# Designing a nanobody against a Shewanella TraR/DksA regulator

The target is a TraR/DksA family transcriptional regulator from Shewanella.

Target sequence: MNQQDTRARLSQIEQQLREDLAVELLEHQFNDEQLSCIQKMDLSNLIDYMSEIKHAGSCLFEKLMRLDAAYCQLELGLYGLCSDCESDIEPQRLSADPTEQRCHICAIRYKNEHRHELRLNH

Starting nanobody, numbered sequentially along the chain: AVQLQASGGGFVQPGGSLRLSCAASGFVDNISVMGWFRQAPGKEREFVSAIKLSNGNTYYADSVKGRFTISRDNSKNTVYLQMNSLRAEDTATYYCAAVVVLGGGHWLEFYWGQGTQVTVSS

Predicted starting complex, target first:
């Protein structure tokens, strides 16, 4: 609930996502120069880089985006507001996932609107 | 730094089996992922398998799924690659890799060991 507890939870998520990223980088066979560059990137630059190499569609990329958004919200004093309607995100949703960006209603709306995009890959 | 020692390579007939080992030493407390790559003469290094040390999750290249199994020794910072149903195209130098996630920073450090030769031939 307080900012200190939230930062600790986000840091744990960051650690886990960086481990998952390590696996993805190994799987994609980046050369030594690319790995050296990636090793020095902060989260924001890493997200931009992954988008440029067209890795943006992955589950990991989405999770990194949400983590970065949550950090930015903390710095701006806006943590806990729904990105779509600006209402407070339900405490239970933030307790389950501190990177949650949408309240319950907006999350359902977003999910329904995006299930129709599956035709794009055919 | 981290030093990696790969062993267990050899000469084997098609359909045979080998077990590779990779032992990590040095600053091993922060190793988050260990894995295997291979490189045949005149080809680029390719991903084979990885294991996430925090939770034991395993990852495989499509070319080895169902034939290779990665595992770890909880007491020695050692990972193994059990290679079954070996084929001529599995002939390569196999390299162990480790990824260190640095606490408090946004850095991933990659380490590679010396290779061990695997030759599959009649």
């Amino acid at each position: 609930m307080n900012q200190q507890d939230t930062r600790a939870r986000l840091s744990q998520i960051e650690q886990q996502l960086r481990e998952d990223l390590a696996v993805e980088l190994l799987e994609h066979q980046f050369n030594d120069e690319q790995l050296s560059c990636i090793q020095k990137m902060d989260l924001s630059n890493l997200i931009d880089y992954m988008s440029e190499i067209k890795h943006a569609g992955s589950c990991l990329f989405e999770k990194l985006m949400r983590l970065d958004a949550a950090y930015c919200q903390l710095e701006l004093g806006l943590y806990g507001l729904c990105s779509d309607c600006e209402s407070d995100i339900e405490p239970q949703r933030l307790s389950a996932d501190p990177t949650e960006q949408r309240c319950h209603i907006c999350a359902i709306r977003y999910k329904n609107e995006h299930r129709h995009e599956l035709r794009l890959n055919h | 730094a981290v030093q990696l020692q790969a062993s267990g390579g050899g000469f084997v007939q098609p359909g045979g089996s080998l077990r590779l080992s990779c032992a990590a030493s040095g600053f091993v407390d922060n190793i988050s992922v260990m894995g295997w790559f291979r490189q045949a003469p005149g080809k680029e290094r390719e991903f084979v398998s990885a294991i996430k040390l925090s939770n034991g999750n395993t990852y495989y290249a499509d070319s080895v799924k169902g034939r290779f199994t990665i595992s770890r020794d909880n007491s020695k910072n050692t990972v193994y690659l059990q290679m079954n149903s070996l084929r001529a195209e599995d002939t390569a130098t196999y390299y162990c890799a480790a990824v260190v996630v640095l606490g408090g920073g946004h850095w991933l450090e990659f380490y590679w060991g010396q290779g061990t030769q695997v030759t599959v031939s009649s």

All structures and outcomes here are computed predictions, not laboratory measurements.

## CDR3 and the neighbouring loops

Variant 1. Does predicted binding fall after the binder mutation Leu108 to Met?

Result: No, it rises. This CDR3 position keeps its contacts with target Arg18 and Leu21 and adds Ala22. The flexible, unbranched methionine probably follows the helix surface more closely. This variant becomes the baseline, the design on which further mutations are made.

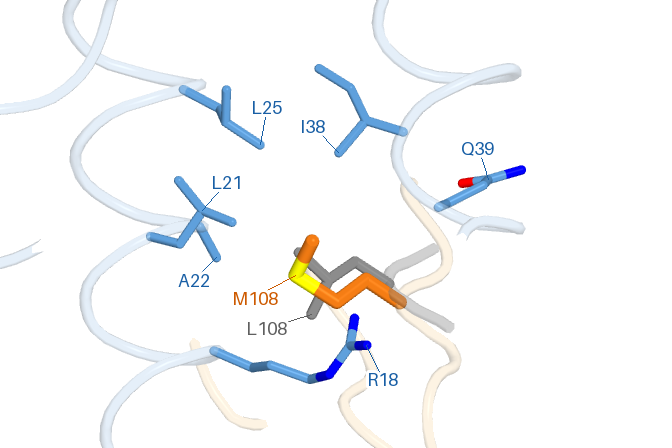
Leu108 to Met, with the old side chain gray, the new one orange, and target residues including Arg18, Leu21 and Ala22 blue. Throughout, dashed lines are the polar contacts of just the one model drawn; the description keeps to bonds found in a majority of the models.

Variant 2. Is a binder with Val28 to Thr, Val101 to Ile and Met108 to Leu expected to keep, gain or lose binding?

Result: It is likely to lose binding. Binder position 108 gives up target Arg18 and Ala22, though it gains a backbone hydrogen bond with Gln39. Position 101 loses its backbone bond to target Gln15, and position 28 has no stable contact either way. Undoing the methionine plausibly contributes.

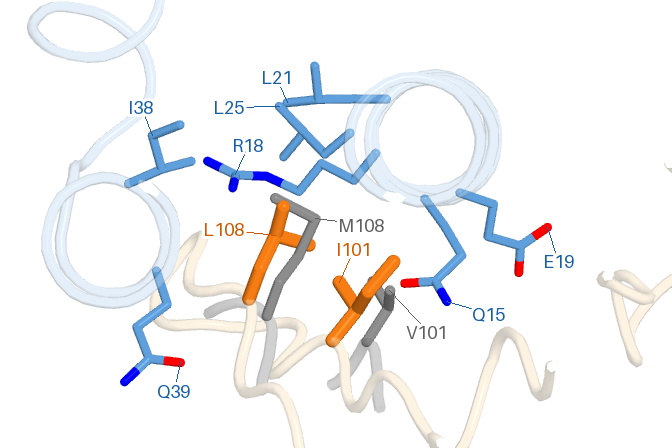
Met108 to Leu and Val101 to Ile beside target Gln15, Arg18, Leu21 and Gln39.

Variant 3. Do Tyr59 to Val, Gly104 to Asn and Phe110 to Tyr make the binder less effective in the prediction?

Result: Yes, far less, with no reliable placement on the target. In the baseline, binder Tyr59 meets target Val23, Gly104 hydrogen-bonds through its backbone to target Ser11, and Phe110 lies against target Leu25, Leu26 and Leu35. A hydroxyl may be costly among those leucines, but its effect is not isolated.

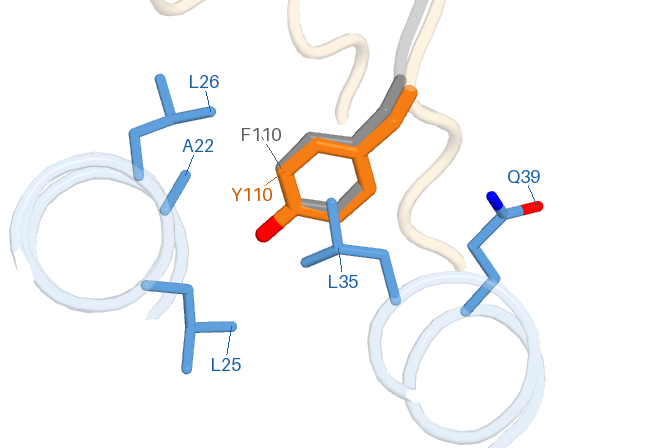
Phe110 to Tyr among target Leu25, Leu26, Leu35 and Gln39.

Variant 4. What consequence do Ser54 to Arg, Val99 to Tyr, Val101 to Leu and Leu102 to Asn have?

Result: Predicted binding becomes much weaker, and no credible complex emerges. Binder Val99 normally rests on target Ala22 and Leu26, and Val101 on target Gln15, Arg18 and Glu19. The replacements may fit this helix poorly, though any of the four could be responsible.

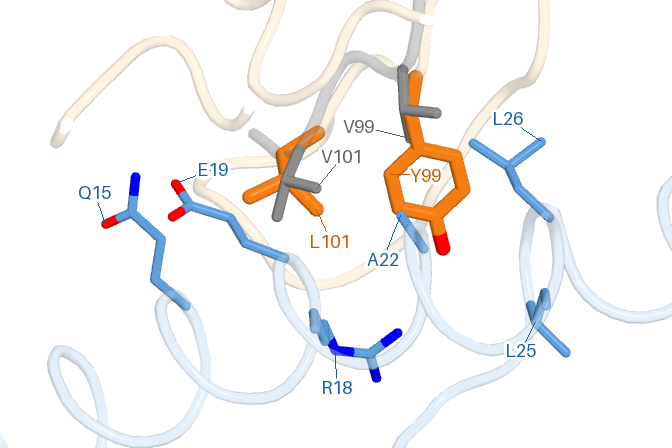
Val101 to Leu and Val99 to Tyr near target Arg18, Glu19, Ala22 and Leu26.

## CDR2 and the CDR3 loop

Variant 5. What is the net effect of giving the baseline Lys52 to Asn, Ser54 to Arg, Tyr59 to Val and Val99 to Gly?

Result: A net loss in predicted binding. Binder Arg54 forms salt bridges with target Glu19 and Asp20, but Lys52's bridge to Asp20 disappears. Gly99 has no side chain to cover target Ala22 and Leu26, and the binder shifts. The new charge pairs apparently cannot compensate.

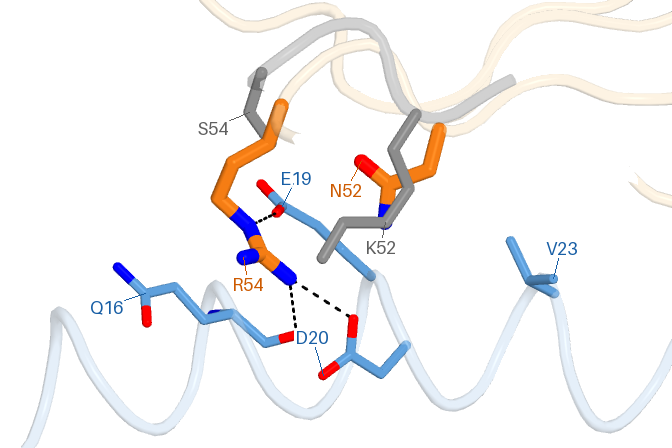
Lys52 to Asn and Ser54 to Arg with target Gln16, Glu19, Asp20 and Val23.

Variant 6. Is the combination of Tyr59 to Lys, Leu102 to Asp, His106 to Trp and Phe110 to Tyr beneficial, detrimental or neutral?

Result: It is predicted to be strongly detrimental, leaving the binder's position uncertain. Binder Leu102 and His106 only graze the target in the baseline. As in variant 3, suspicion falls on disturbing the hydrophobic contacts of positions 59 and 110.

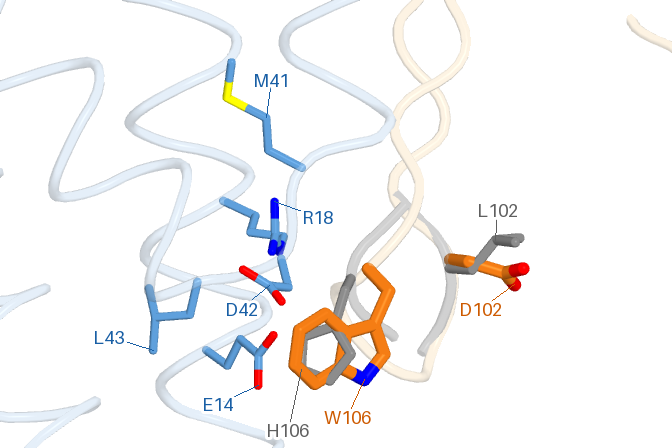
His106 to Trp and Leu102 to Asp near target Glu14, Arg18, Met41 and Asp42.

Variant 7. Does predicted binding fall after Ser54 to His?

Result: Yes, it falls. Both side chains hydrogen-bond to target Glu19 from CDR2, and binder Ser32 even gains a bond to target Gln15. The contacts do not explain the loss.

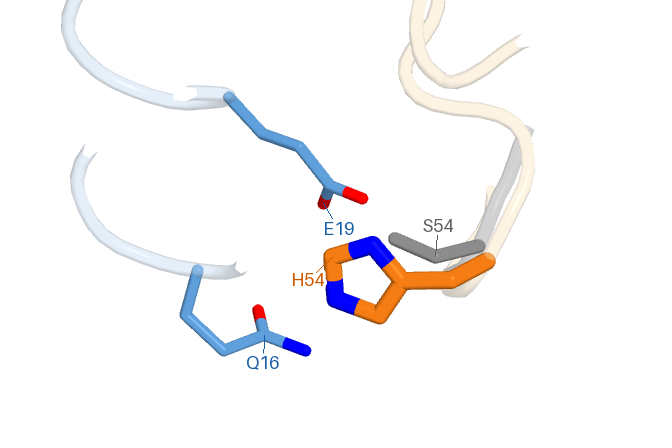
Ser54 to His beside target Gln16 and Glu19.

Variant 8. Should a binder with Gly104 to Arg, Met108 to Asp and Phe110 to Val keep, gain or lose binding?

Result: It is expected to lose a great deal, and it has no dependable bound arrangement. Binder Asp108 would put a charge beside target Leu21 and Ala22, while Val110 would cover less of the target's leucine patch. Either could undermine the hydrophobic interface.

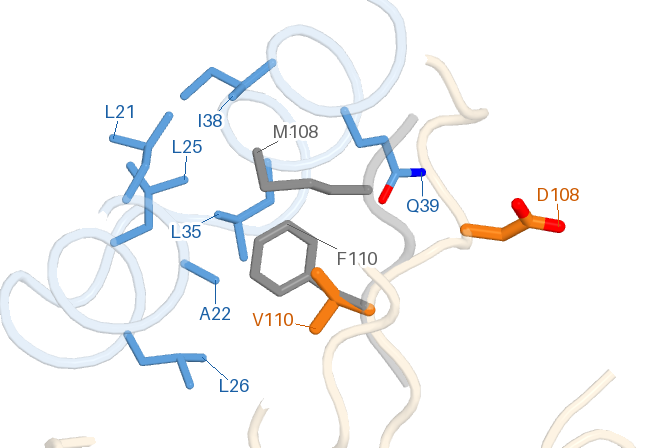
Met108 to Asp and Phe110 to Val, overlaid on the baseline pose, with target Leu21, Leu25, Leu26 and Leu35.

Variant 9. Does Trp107 to Ile make the binder less effective?

Result: No, it is predicted to be about equally effective. Either CDR3 residue only brushes target Arg18 and Gln39, so the large ring seems to add little here. The baseline keeps Trp107.

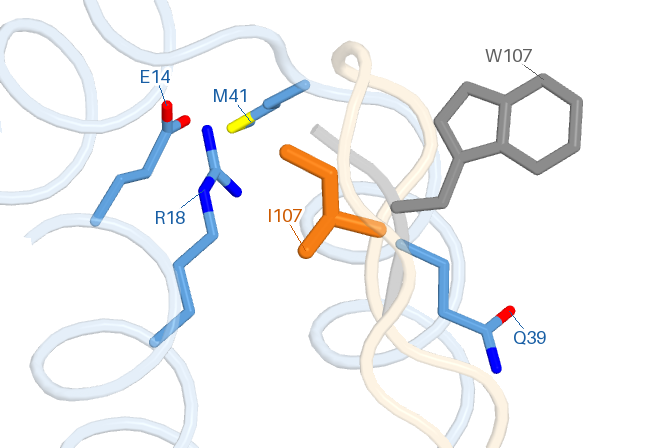
Trp107 to Ile near target Glu14, Arg18, Gln39 and Met41.

## Around target Ala22 and Val23

Variant 10. What consequence does Val33 to Tyr have for binding?

Result: Predicted binding becomes much weaker, and the binder cannot be placed reliably. Its Val33, in CDR1, sits against target Val23. This single mutation suggests that the space is too tight for a tyrosine ring.

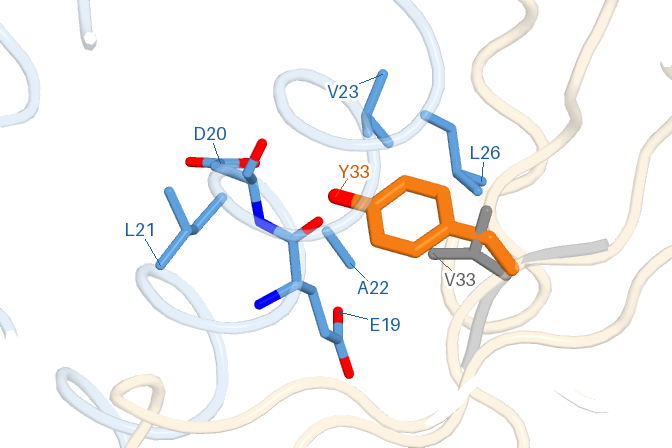
Val33 to Tyr, overlaid on the baseline pose, with target Glu19, Ala22 and Val23.

Variant 11. What is the net effect of Val99 to Tyr alone?

Result: A net loss in modelled binding. Binder Tyr99 keeps target Ala22 but trades Leu26 for Leu35. The binder moves, and its Ser54 loses the hydrogen bond to target Glu19. Accommodating the hydroxyl-bearing ring may pull other contacts out of line.

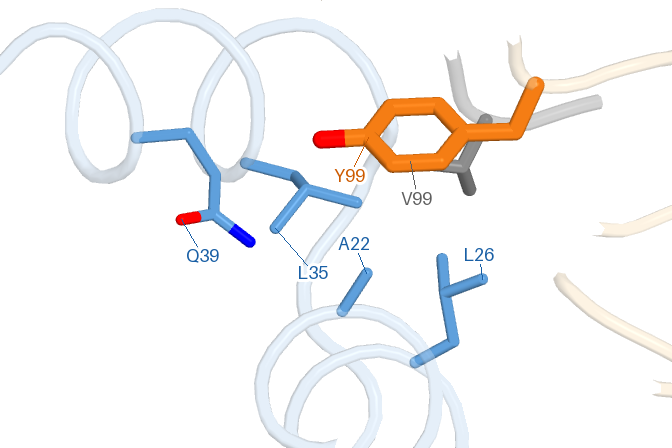
Val99 to Tyr among target Ala22, Leu26, Leu35 and Gln39.

Variant 12. Which label fits Val99 to Phe, Val101 to Ile, Gly105 to Asp and Trp107 to Ile together: beneficial, detrimental or neutral?

Result: Beneficial, by prediction. Binder Phe99 retains target Ala22 and Leu26 and adds Leu25, so a ring without a hydroxyl may suit this nonpolar patch. Ile107 now reaches target Lys40 and Met41, Ile101 keeps its packing but loses a backbone hydrogen bond, and Asp105 remains peripheral. No single mutation can be credited, and all four enter the baseline.

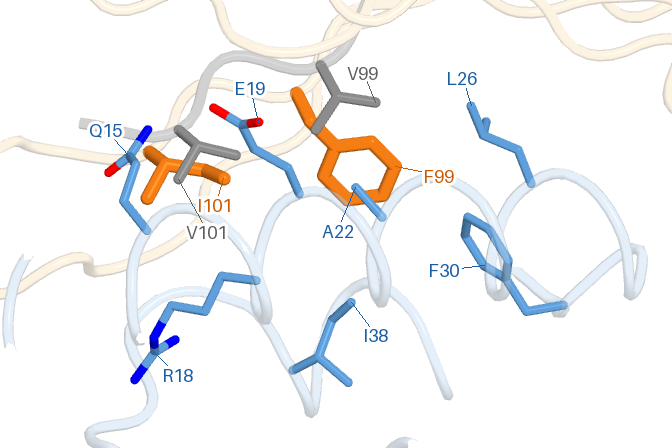
Val99 to Phe and Val101 to Ile beside target Gln15, Glu19, Ala22 and Leu26.

Variant 13. Does predicted binding fall after Ser32 to Gly, Val33 to Tyr, Lys52 to Glu and Phe99 to Ile?

Result: Yes, sharply, with no convincing complex. Binder Tyr33 is already damaging alone in variant 10. Glu52 would also replace the salt bridge to target Asp20 with like charges, probably adding repulsion.

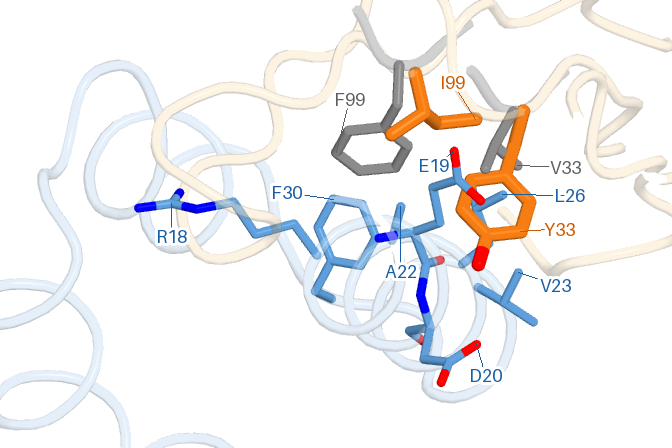
Val33 to Tyr and Phe99 to Ile, overlaid on the baseline pose, with target Ala22, Val23 and Leu26.

Variant 14. Is a binder with Ser32 to Ile, Lys52 to Glu, Tyr59 to Phe and Phe110 to Glu expected to keep, gain or lose binding?

Result: A large loss is expected, and the bound orientation is unresolved. Binder Glu52 would face acidic target Glu19 and Asp20, and Glu110 would bring a charge against target Leu26 and Leu35. Both are plausible causes, as is losing Ser32's hydrogen bond to target Gln15.

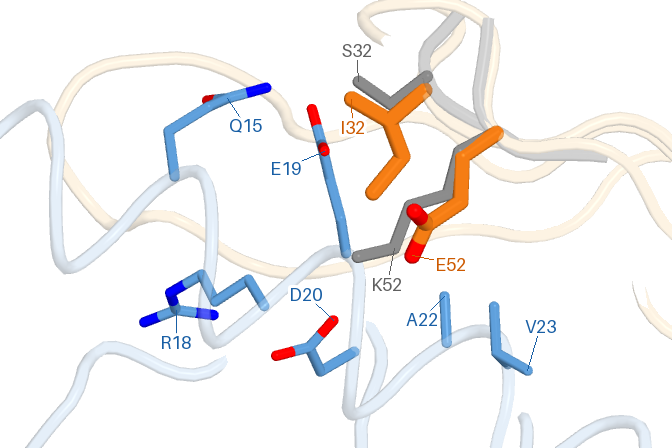
Lys52 to Glu and Ser32 to Ile, overlaid on the baseline pose, with target Gln15, Glu19 and Asp20.

## The flanks of the hydrophobic patch

Variant 15. Do Asn30 to Ser, Met34 to Ser and Ile101 to Glu make the binder less effective?

Result: No, it is predicted to be more effective. The CDR1 serines make little or no contact, and Glu101 only skims target Gln15. Elsewhere, binder Phe99 reaches target Gln39 and Met108 forms a backbone hydrogen bond with it, while Ser32 loses its contacts. The benefit may be indirect, since the mutated residues' own contacts do not explain it. All three join the baseline.

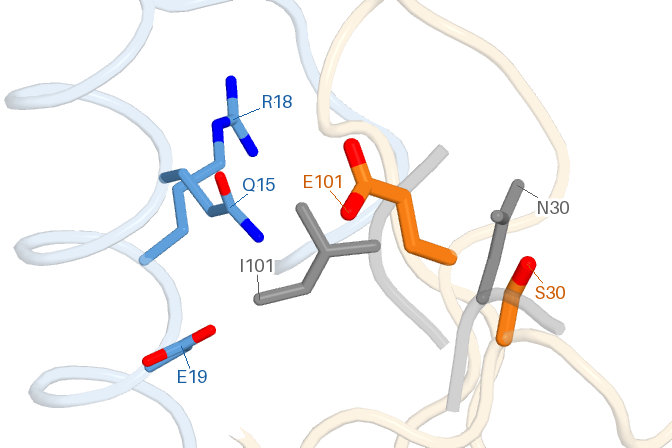
Ile101 to Glu and Asn30 to Ser with target Gln15, Arg18 and Glu19.

Variant 16. What consequence do Lys52 to Gln, Phe99 to Ile, His106 to Arg and Ile107 to Trp have?

Result: Computed binding becomes weaker. Binder Gln52 swaps the salt bridge for hydrogen bonds, Ile99 scarcely reaches target Ala22 and Leu26, and Arg106 leaves target Ser11, Glu14 and Gln15. Trp107 takes over part of that surface, but the binder shifts and its Arg45 loses a salt bridge to target Asp32. These losses probably outweigh the new contacts.

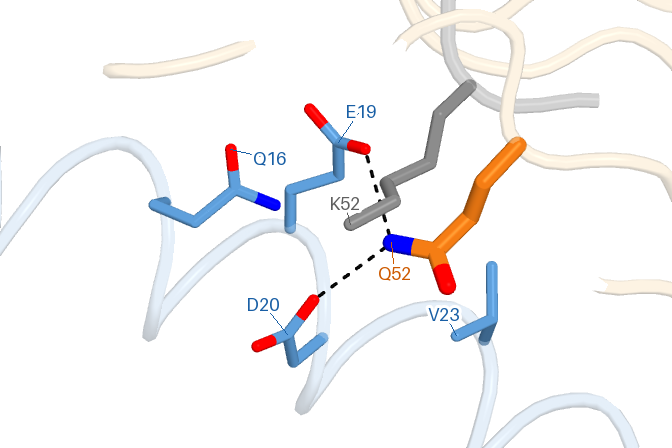
Lys52 to Gln beside target Gln16, Glu19, Asp20 and Val23.

Variant 17. What is the net effect of giving the baseline Tyr59 to Phe?

Result: Essentially none is predicted. Either CDR2 ring rests on target Val23, suggesting that the hydroxyl is dispensable. The baseline keeps Tyr59.

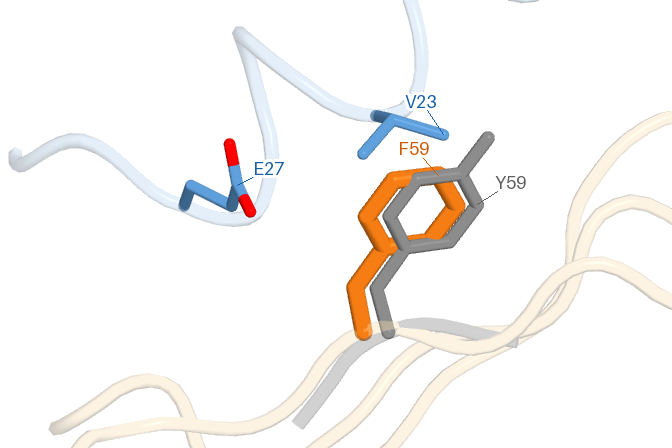
Tyr59 to Phe beside target Val23 and Glu27.

## The whole interface

Variant 15 is the best design, with a confidently modelled interface and far better predicted binding than the start. It carries Asn30 to Ser, Met34 to Ser, Val99 to Phe, Val101 to Glu, Gly105 to Asp, Trp107 to Ile and Leu108 to Met.

Final sequence: AVQLQASGGGFVQPGGSLRLSCAASGFVDSISVSGWFRQAPGKEREFVSAIKLSNGNTYYADSVKGRFTISRDNSKNTVYLQMNSLRAEDTATYYCAAFVELGGDHIMEFYWGQGTQVTVSS

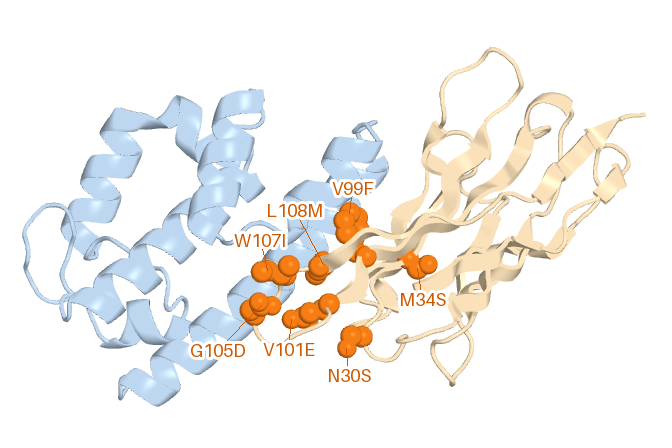
The final complex, with the target pale blue, the binder pale orange and side chains that differ from the start as orange spheres.

The predictions favor hydrophobic cover for target Ala22, Val23, Leu25, Leu26 and Leu35. The binder supplies it through Phe99 and Phe110, framework Phe37 and Phe47, a small Val33 and an aromatic ring at 59. Methionine is preferred to leucine at 108, the only gain traced to a single mutation.

Around this core, the favored design pairs binder Lys52 with target Asp20, Arg45 with target Asp32, Ser54 with target Glu19, and His106 with target Ser11. Binder positions 101 and 107 appear more tolerant.

The predictions disfavor tyrosine at binder positions 33 and 99 and histidine at 54. Less certainly, because the evidence comes from combined mutations, they also argue against acidic residues at 52 or 108, shrinking Phe99, and replacing Phe110.